# Fitting a minibinder to a phage small terminase subunit

The surface this binder covers is mostly helical, with a stretch of leucine, valine, alanine and methionine side chains beside a region rich in charged residues. It belongs to a phage small terminase subunit from Enterobacterales. The 65-residue minibinder meets it chiefly through its first and third helices.

Target sequence: MMRVSAIETAQRENNPLRHATAYEQMLVKLAADQRTLKAIFGKELKARKKRELLPFYLPWVSGVLEQGKGAQDDIVMTVMLWRLDVGDIGGAMDIARYAFKYGLTMPGKHRRPPQYMFTEEVALAAMRAHAAGEPVVISQLLDTLALTAAADMPDEVRAKTAQNHRPGVAG

Starting binder: DEDEDLSDDERERKYNRDRLVEEFLKLVNASDKFTDAEKAQIRYRTVELQDPGAALDLVILLFSP

Here is the predicted structure of the unmutated complex.
Amino acid sequence: MMRVSAIETAQRENNPLRHATAYEQMLVKLAADQRTLKAIFGKELKARKKRELLPFYLPWVSGVLEQGKGAQDDIVMTVMLWRLDVGDIGGAMDIARYAFKYGLTMPGKHRRPPQYMFTEEVALAAMRAHAAGEPVVISQLLDTLALTAAADMPDEVRAKTAQNHRPGVAG
Amino acid sequence: DEDEDLSDDERERKYNRDRLVEEFLKLVNASDKFTDAEKAQIRYRTVELQDPGAALDLVILLFSP
Repeated sequence: MMRVSAIETAQRENNPLRHATAYEQMLVKLAADQRTLKAIFGKELKARKKRELLPFYLPWVSGVLEQGKGAQDDIVMTVMLWRLDVGDIGGAMDIARYAFKYGLTMPGKHRRPPQYMFTEEVALAAMRAHAAGEPVVISQLLDTLALTAAADMPDEVRAKTAQNHRPGVAG
Repeated sequence: DEDEDLSDDERERKYNRDRLVEEFLKLVNASDKFTDAEKAQIRYRTVELQDPGAALDLVILLFSP
């Protein structure tokens, strides 16, 4: 379901006035779930609620990761953070690879670079696991460093890769 | 003006990050893997420079065997 919806959403962004797209419907659900979470006072209870809510987003996220063309998607970026909040670093990394590949940005008005946000949230997830007496999976932390370093490739390297494939004015 | 537009989730993350940084620095300070000079440098890089890659490197070192 959600894989087709992700592609349809990208195509429909050019005509937003017809009716609610699948993406817009997911945003309405996300806003409702965020209001539910706001009403929860305890951090542990909030994390438990996120674990309950996350499965509803899996078809959307899976569709985007498999079929998506890199359109900005606040659903997948929010789910990336929620996966970290509940200790699912591997699931968050799946989203991060897509987001960094396509240059997606964090939701909201203060758009921190997603590489910085992700790295910070992974470190915090590791600290939470340590405090809870749970194993800290070092390979996931190393993979995070490798992923964020690769996403921060210098513009000079990109220019060298493209220099002989841009005859005249390359687009 | 910019901070006033943070969502409730963004505000909560900012607050929780600050609290967890304090807990991280306590672990560094208690560890025998670092000299006093290194502990001071870690505090500076973590708090003043906001370098999450350096912070994650230190988490890896701290929690490795």

All structures and binding effects here come from computation, not measurement. Each design adds one or two mutations to the template, meaning the best binder so far, and is compared with it. Mutated residues always belong to the binder.

## The N-terminal loop

Does glutamine in place of Leu6 make the binder stick better to the target? No, predicted binding stays roughly where it was. The leucine, in the binder's opening loop, rests against target His110, whereas glutamine finds no lasting partner. Binder Glu10 takes up contact with His110, and binder Asp8 no longer lies against target Lys38. The loop contact appears replaceable, and the template keeps Leu6.

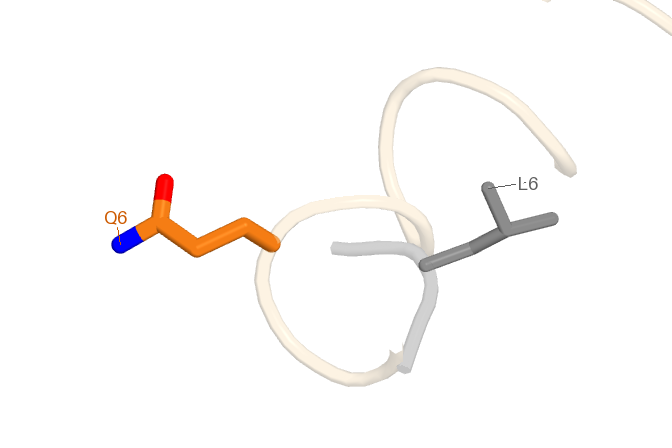
Glutamine (orange) in place of Leu6 (gray), with the old binder laid onto the new pose and no target residue (otherwise blue) near enough to draw. Throughout, dashed lines are the polar contacts of just the one model drawn; a bond that most other predictions lack is treated as absent in the text.

## The helices at the nonpolar patch

Is the design with valine in place of Asp57 predicted to improve on the template? No, the two are roughly equal. On the third helix, the aspartate only grazes target Leu145, while valine settles against target Leu145, Val157 and Lys160. Nonpolar neighbours would seem to suit valine, but the added contact brings no clear gain, so the mutation is set aside.

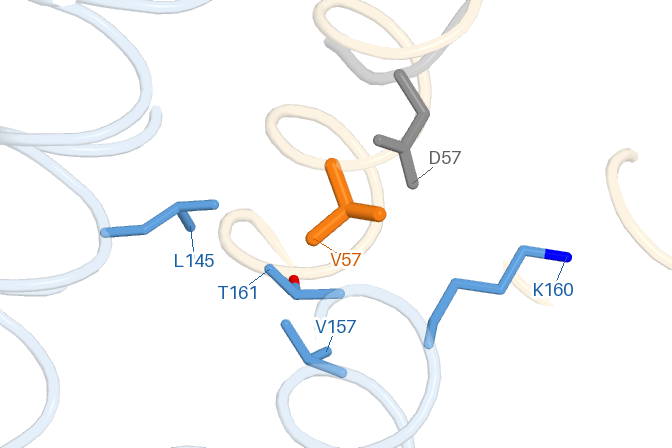
Valine in place of Asp57, with target Leu145, Val157, Lys160 and Thr161.

How is the favorability of binding affected by tyrosine in place of Leu27 together with aspartate in place of Gly53? It goes down in the prediction. Position 27, on the first helix, just brushes target His130 with either side chain. On the third helix, Asp53 presses against target Leu145, which glycine hardly reaches, while binder Asp8 and Glu12 lose their packing with target Lys38 and Lys46. A carboxylate beside a leucine may be costly to strip of water, but the effects of the two mutations cannot be separated. Neither is kept.

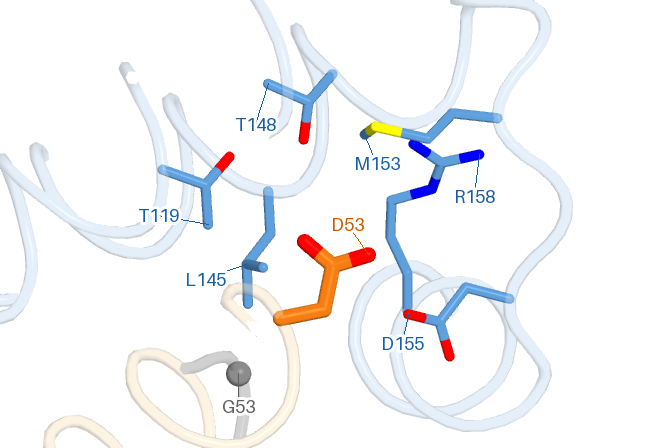
Aspartate in place of Gly53, with target residues including Thr119, Leu145, Thr148 and Met153.

Is phenylalanine in place of Leu56 good or bad news for binding? Bad news: predicted binding suffers. Leu56, on the third helix, sits among target Thr119, Val122, Ala123, Leu141, Thr144 and Leu145. Phenylalanine meets the same residues, but binder Pro52 parts from target Tyr116 and Thr119, and binder Asn16 from target Lys43. The ring is probably too bulky for this pocket and disturbs the fit around it. Leucine stays.

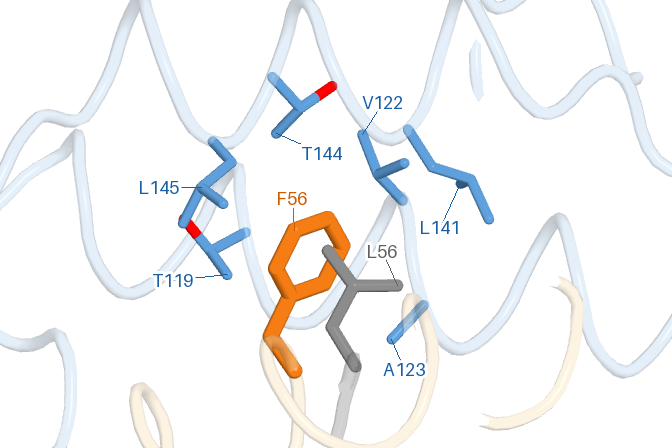
Phenylalanine in place of Leu56, among target Thr119, Val122, Ala123, Leu141, Thr144 and Leu145.

Would tyrosine in place of Leu58 help or hurt the interaction? It is predicted to help. Leucine at this third-helix position has no stable contact with the target, whereas tyrosine lies against target Val157. Its longer, aromatic side chain seems to reach nonpolar surface that leucine misses. This design becomes the template.

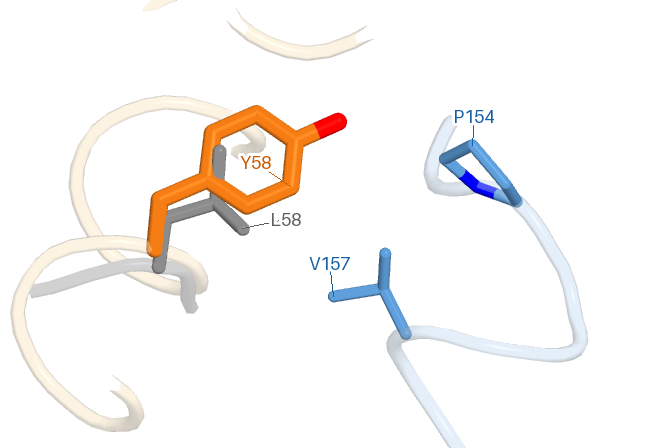
Tyrosine in place of Leu58, near target Pro154 and Val157, with the old binder laid onto the new pose.

Does the design with glutamine in place of Tyr58 retain less affinity than the template? Yes, it is expected to retain less. The contact with target Val157 disappears, and the binder shifts on the target. A flexible polar amide is plausibly a poor substitute for a broad ring against valine, which agrees with tyrosine's advantage over leucine. Tyr58 is carried forward.

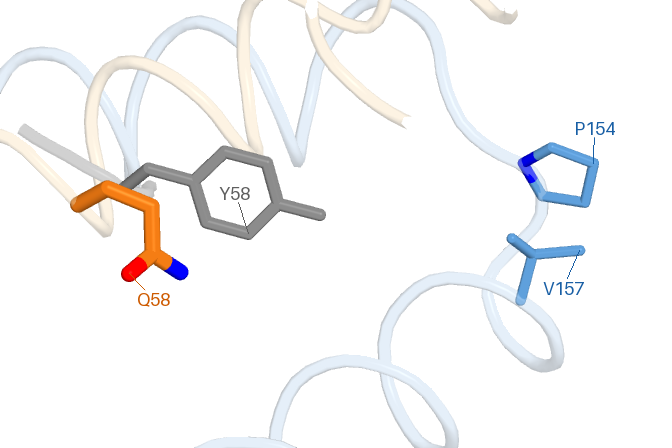
Glutamine in place of Tyr58, with target Pro154 and Val157.

## The chain ends, the charged patch and the pocket

Do aspartate in place of Glu2 and leucine in place of Phe63 make the binder stick better? No, they make predicted binding far worse. In the template, Glu2 in the opening loop skims target His110, and Phe63, near the end of the third helix, nestles against target Met127, His130 and Val136. The variant cannot be placed reliably on the target, so its contacts are unknown. Loss of the ring is the likelier cause, although this pair alone cannot establish that. Both mutations are dropped.

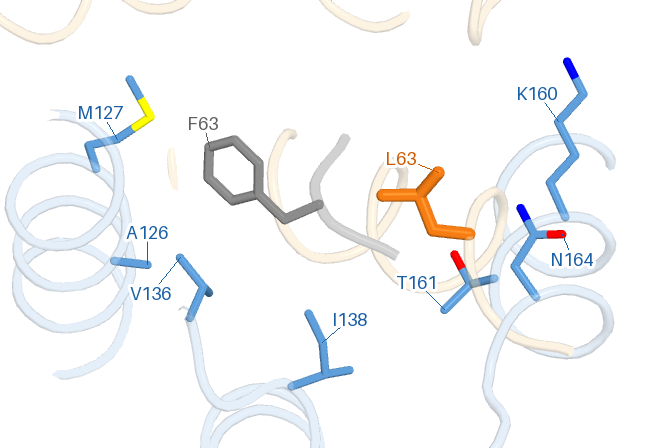
Leucine in place of Phe63, with the variant laid onto the earlier pose near target residues including Ala126, Met127, Val136 and Ile138.

Is the design with glutamate in place of Asp9 and leucine in place of Arg13 an improvement on the template? No, it is predicted to be a large step backward. Arg13, on the first helix, lies against target Leu81 and forms salt bridges with target Asp85 and Glu121, despite the like charge of target Lys50 nearby. Leucine touches target Leu81, Met117 and Glu121 but cannot pair with the acids. Glu9 gains a hydrogen bond to target Trp82, where Asp9 has no regular partner.

The binder also moves, bringing its Asn16 against target Leu124 and its Leu20 against target Ala123 and Met127, while its Glu12 loses packing with target Lys46. The lost salt bridges probably outweigh these gains, though neither mutation is tested alone. The template is unchanged.

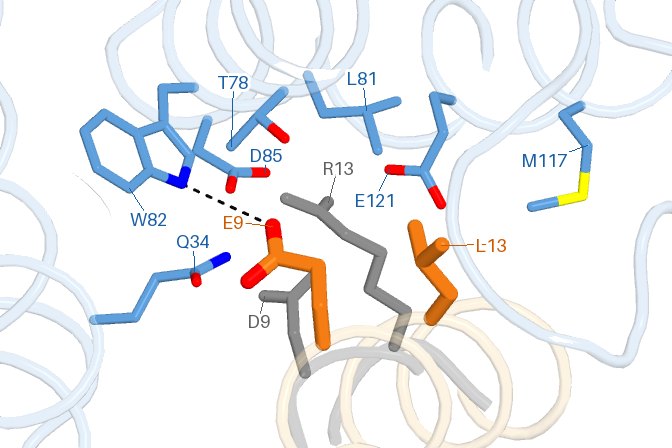
Leucine in place of Arg13 and glutamate in place of Asp9, with target residues including Leu81, Trp82, Asp85, Met117 and Glu121.

What happens to the favorability of binding with alanine in place of Leu56 and leucine in place of Asp57? The computed favorability falls sharply. Alanine makes only glancing contact with target Ala123, and the binder shifts so that Leu57 occupies the pocket vacated by Leu56. Binder Phe24 and Pro52 lose target Met127 and Tyr116, which binder Leu20 and Asp51 pick up, and binder Arg13 gains target Met117. Filling the pocket from the neighbouring position apparently comes at the expense of the wider fit. Neither mutation is retained.

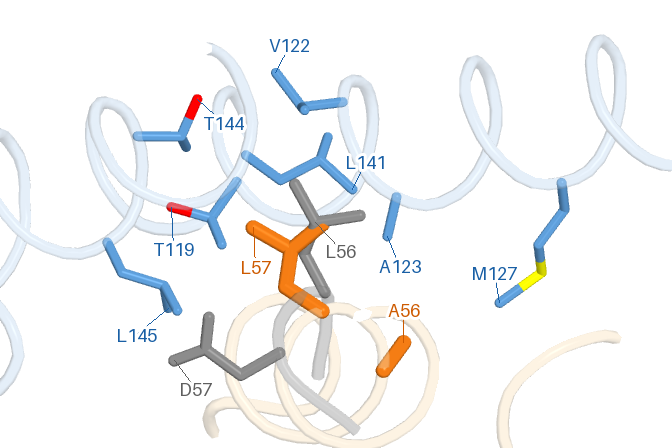
Alanine in place of Leu56 and leucine in place of Asp57, with the old binder laid onto the new pose near target residues including Thr119, Ala123, Leu141 and Leu145.

Is threonine in place of Phe63 good or bad news for binding? Bad news: modelled binding suffers greatly. Threonine still meets target His130 but loses target Met127 and Val136. A small polar side chain presumably cannot cover this largely nonpolar site. Here position 63 changes alone, which strengthens the suspicion that losing the ring also harms the earlier design with leucine there. Phe63 remains.

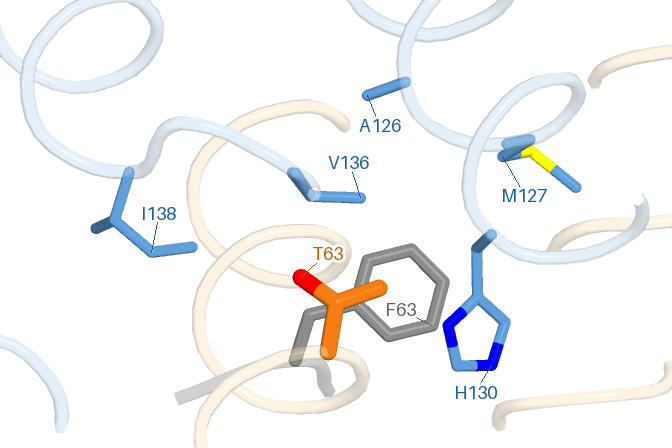
Threonine in place of Phe63, with target Ala126, Met127, His130, Val136 and Ile138.

## The first turns of the third helix

Would arginine in place of Gly53, together with threonine in place of Asp57, help or hurt? The pair helps, according to the prediction. Where glycine scarcely reaches the target, arginine lies along target Leu145 and Met153 and forms hydrogen bonds to target Thr148 and the backbone of Leu145. In this template Asp57 rests on Leu145 and Met153, whereas threonine only brushes Leu145. Binder Gln50 also gains a backbone hydrogen bond with target Tyr116.

Unlike the aspartate tried at position 53, arginine offers a long nonpolar stem and a tip that donates hydrogen bonds. That may explain the gain, but removing the charge at position 57 could also contribute. Both mutations enter the template.

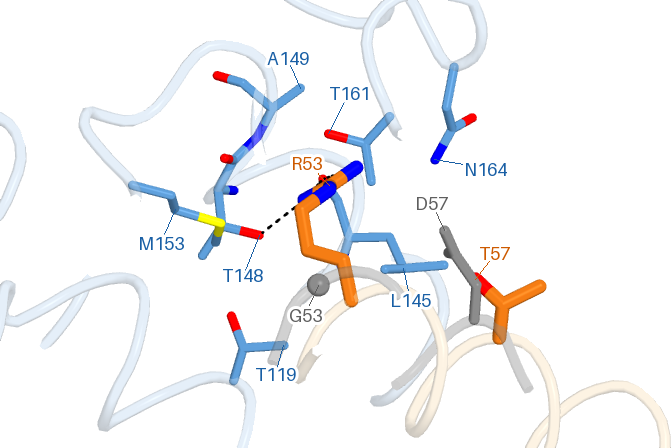
Arginine in place of Gly53 and threonine in place of Asp57, with target residues including Leu145, Thr148, Ala149 and Met153.

Does the design with leucine in place of Ala55 retain less affinity than the template? No, it is predicted to hold more. Alanine makes no lasting contact, while leucine reaches target Ala123 and Met127, probably burying more of the nonpolar patch beside the pocket. Elsewhere, binder Asn16 gains contact with target Lys43, and binder Phe63 gives up Met127. Leu55 joins the template.

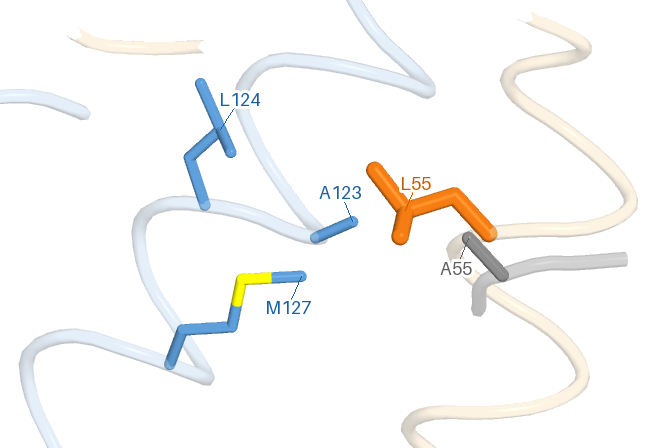
Leucine in place of Ala55, with target Ala123, Leu124 and Met127.

## Around the rim of the interface

Does lysine in place of Glu2 make the binder stick better? No, computed binding is about the same. In this template, neither side chain engages the target consistently, which may be why reversing a charge in the loop matters little. Binder Asn16 loses its packing with target Lys43 at no evident cost. Glu2 is kept.

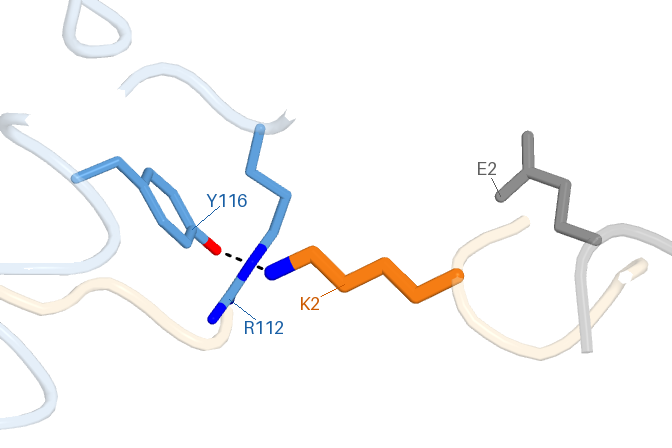
Lysine in place of Glu2, with target Arg112 and Tyr116 and the old binder laid onto the new pose.

Is the design with tyrosine in place of Phe24 predicted to improve on the template? No, it is a step backward. Either ring extends from the first helix to target Met127, so the contacts do not explain the difference. The added hydroxyl may be poorly accommodated in nonpolar surroundings. The template keeps phenylalanine.

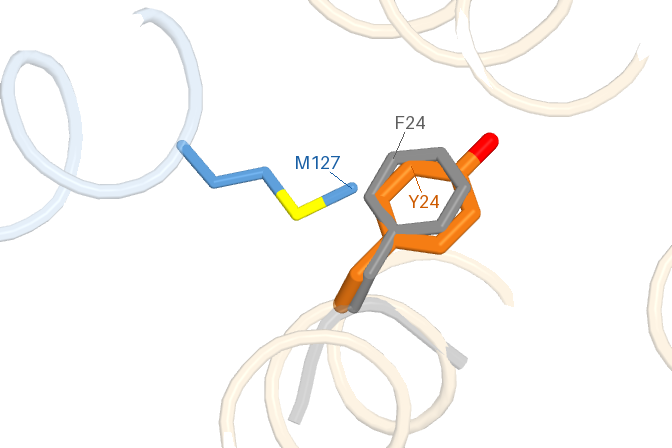
Tyrosine in place of Phe24, beside target Met127.

How does glutamine in place of Leu61 affect the favorability of binding? It is essentially unaffected in the prediction. Neither residue at this third-helix position holds on to the target, so a polar side chain seems tolerable. Target Met127 trades contact with binder Leu55 for contact with binder Phe63. The mutation is not carried forward.

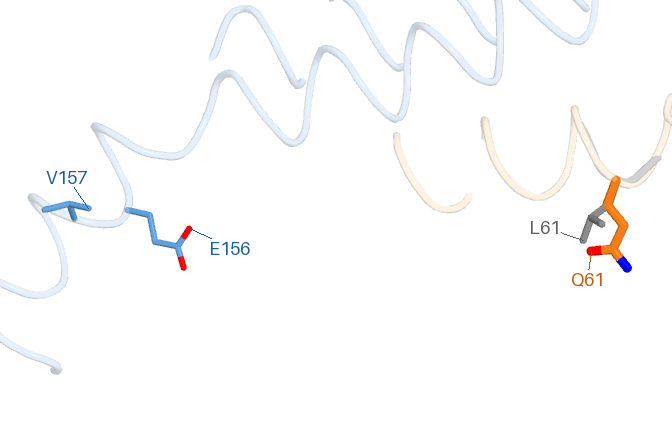
Glutamine in place of Leu61, with target Glu156 and Val157.

Is phenylalanine in place of Pro52 good or bad news for binding? Bad news: binding is expected to suffer. At the start of the third helix, proline fits against target Tyr116, Thr119 and Glu120, while phenylalanine keeps only Glu120. Proline's compact ring probably suits this spot, and its rigid backbone may help start the helix. Pro52 stays.

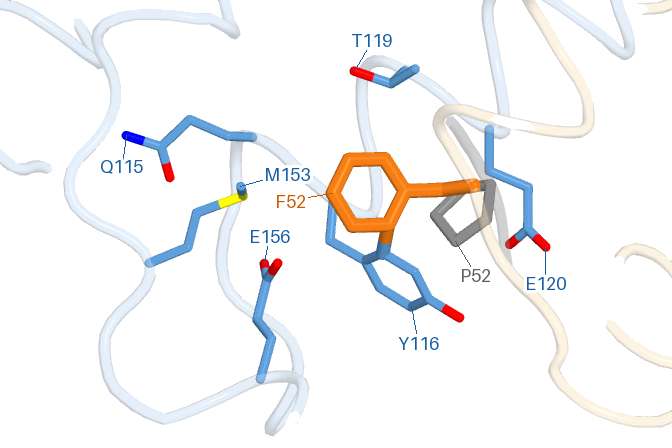
Phenylalanine in place of Pro52, with the old binder laid onto the new pose near target residues including Tyr116, Thr119 and Glu120.

## The whole interface

The best design of the series has arginine in place of Gly53, leucine in place of Ala55, threonine in place of Asp57 and tyrosine in place of Leu58. Its predicted binding is far better than that of the starting binder, and its interface is modelled with confidence.

Final binder: DEDEDLSDDERERKYNRDRLVEEFLKLVNASDKFTDAEKAQIRYRTVELQDPRALLTYVILLFSP

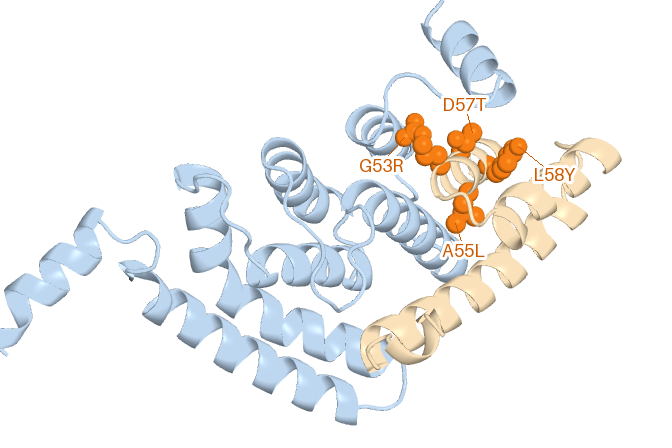
The final complex, with the target in pale blue, the binder in pale orange and side chains that differ from the start as orange spheres.

Against this target, the predictions favor a third helix with closely fitted nonpolar side chains: proline at binder position 52, leucine in the pocket at 56, phenylalanine at 63, and leucine at 55 reaching target Ala123 and Met127. Binder Val59 and Ile60 complete that face but are not varied. Arginine at 53, with its hydrogen bonds, is favored in combination with threonine at 57. Tyrosine is preferred to leucine or glutamine at 58, although in the final model it is binder Thr57 that lies against target Val157.

On the binder's first helix, the predictions favor phenylalanine at 24 and appear to favor arginine at 13, facing target Asp85 and Glu121. Binder Asp8, Glu12 and Arg17, none of them mutated, add salt bridges to target Lys38, Lys46 and Glu120, respectively. The single mutations at binder positions 2, 6 and 61 make little difference. The changes to avoid, by these predictions, are a bulky ring at 52 or 56, a hydroxyl on the ring at 24, loss of the ring at 63, and combinations that remove the charge at 13 or move the pocket's leucine one position along the helix.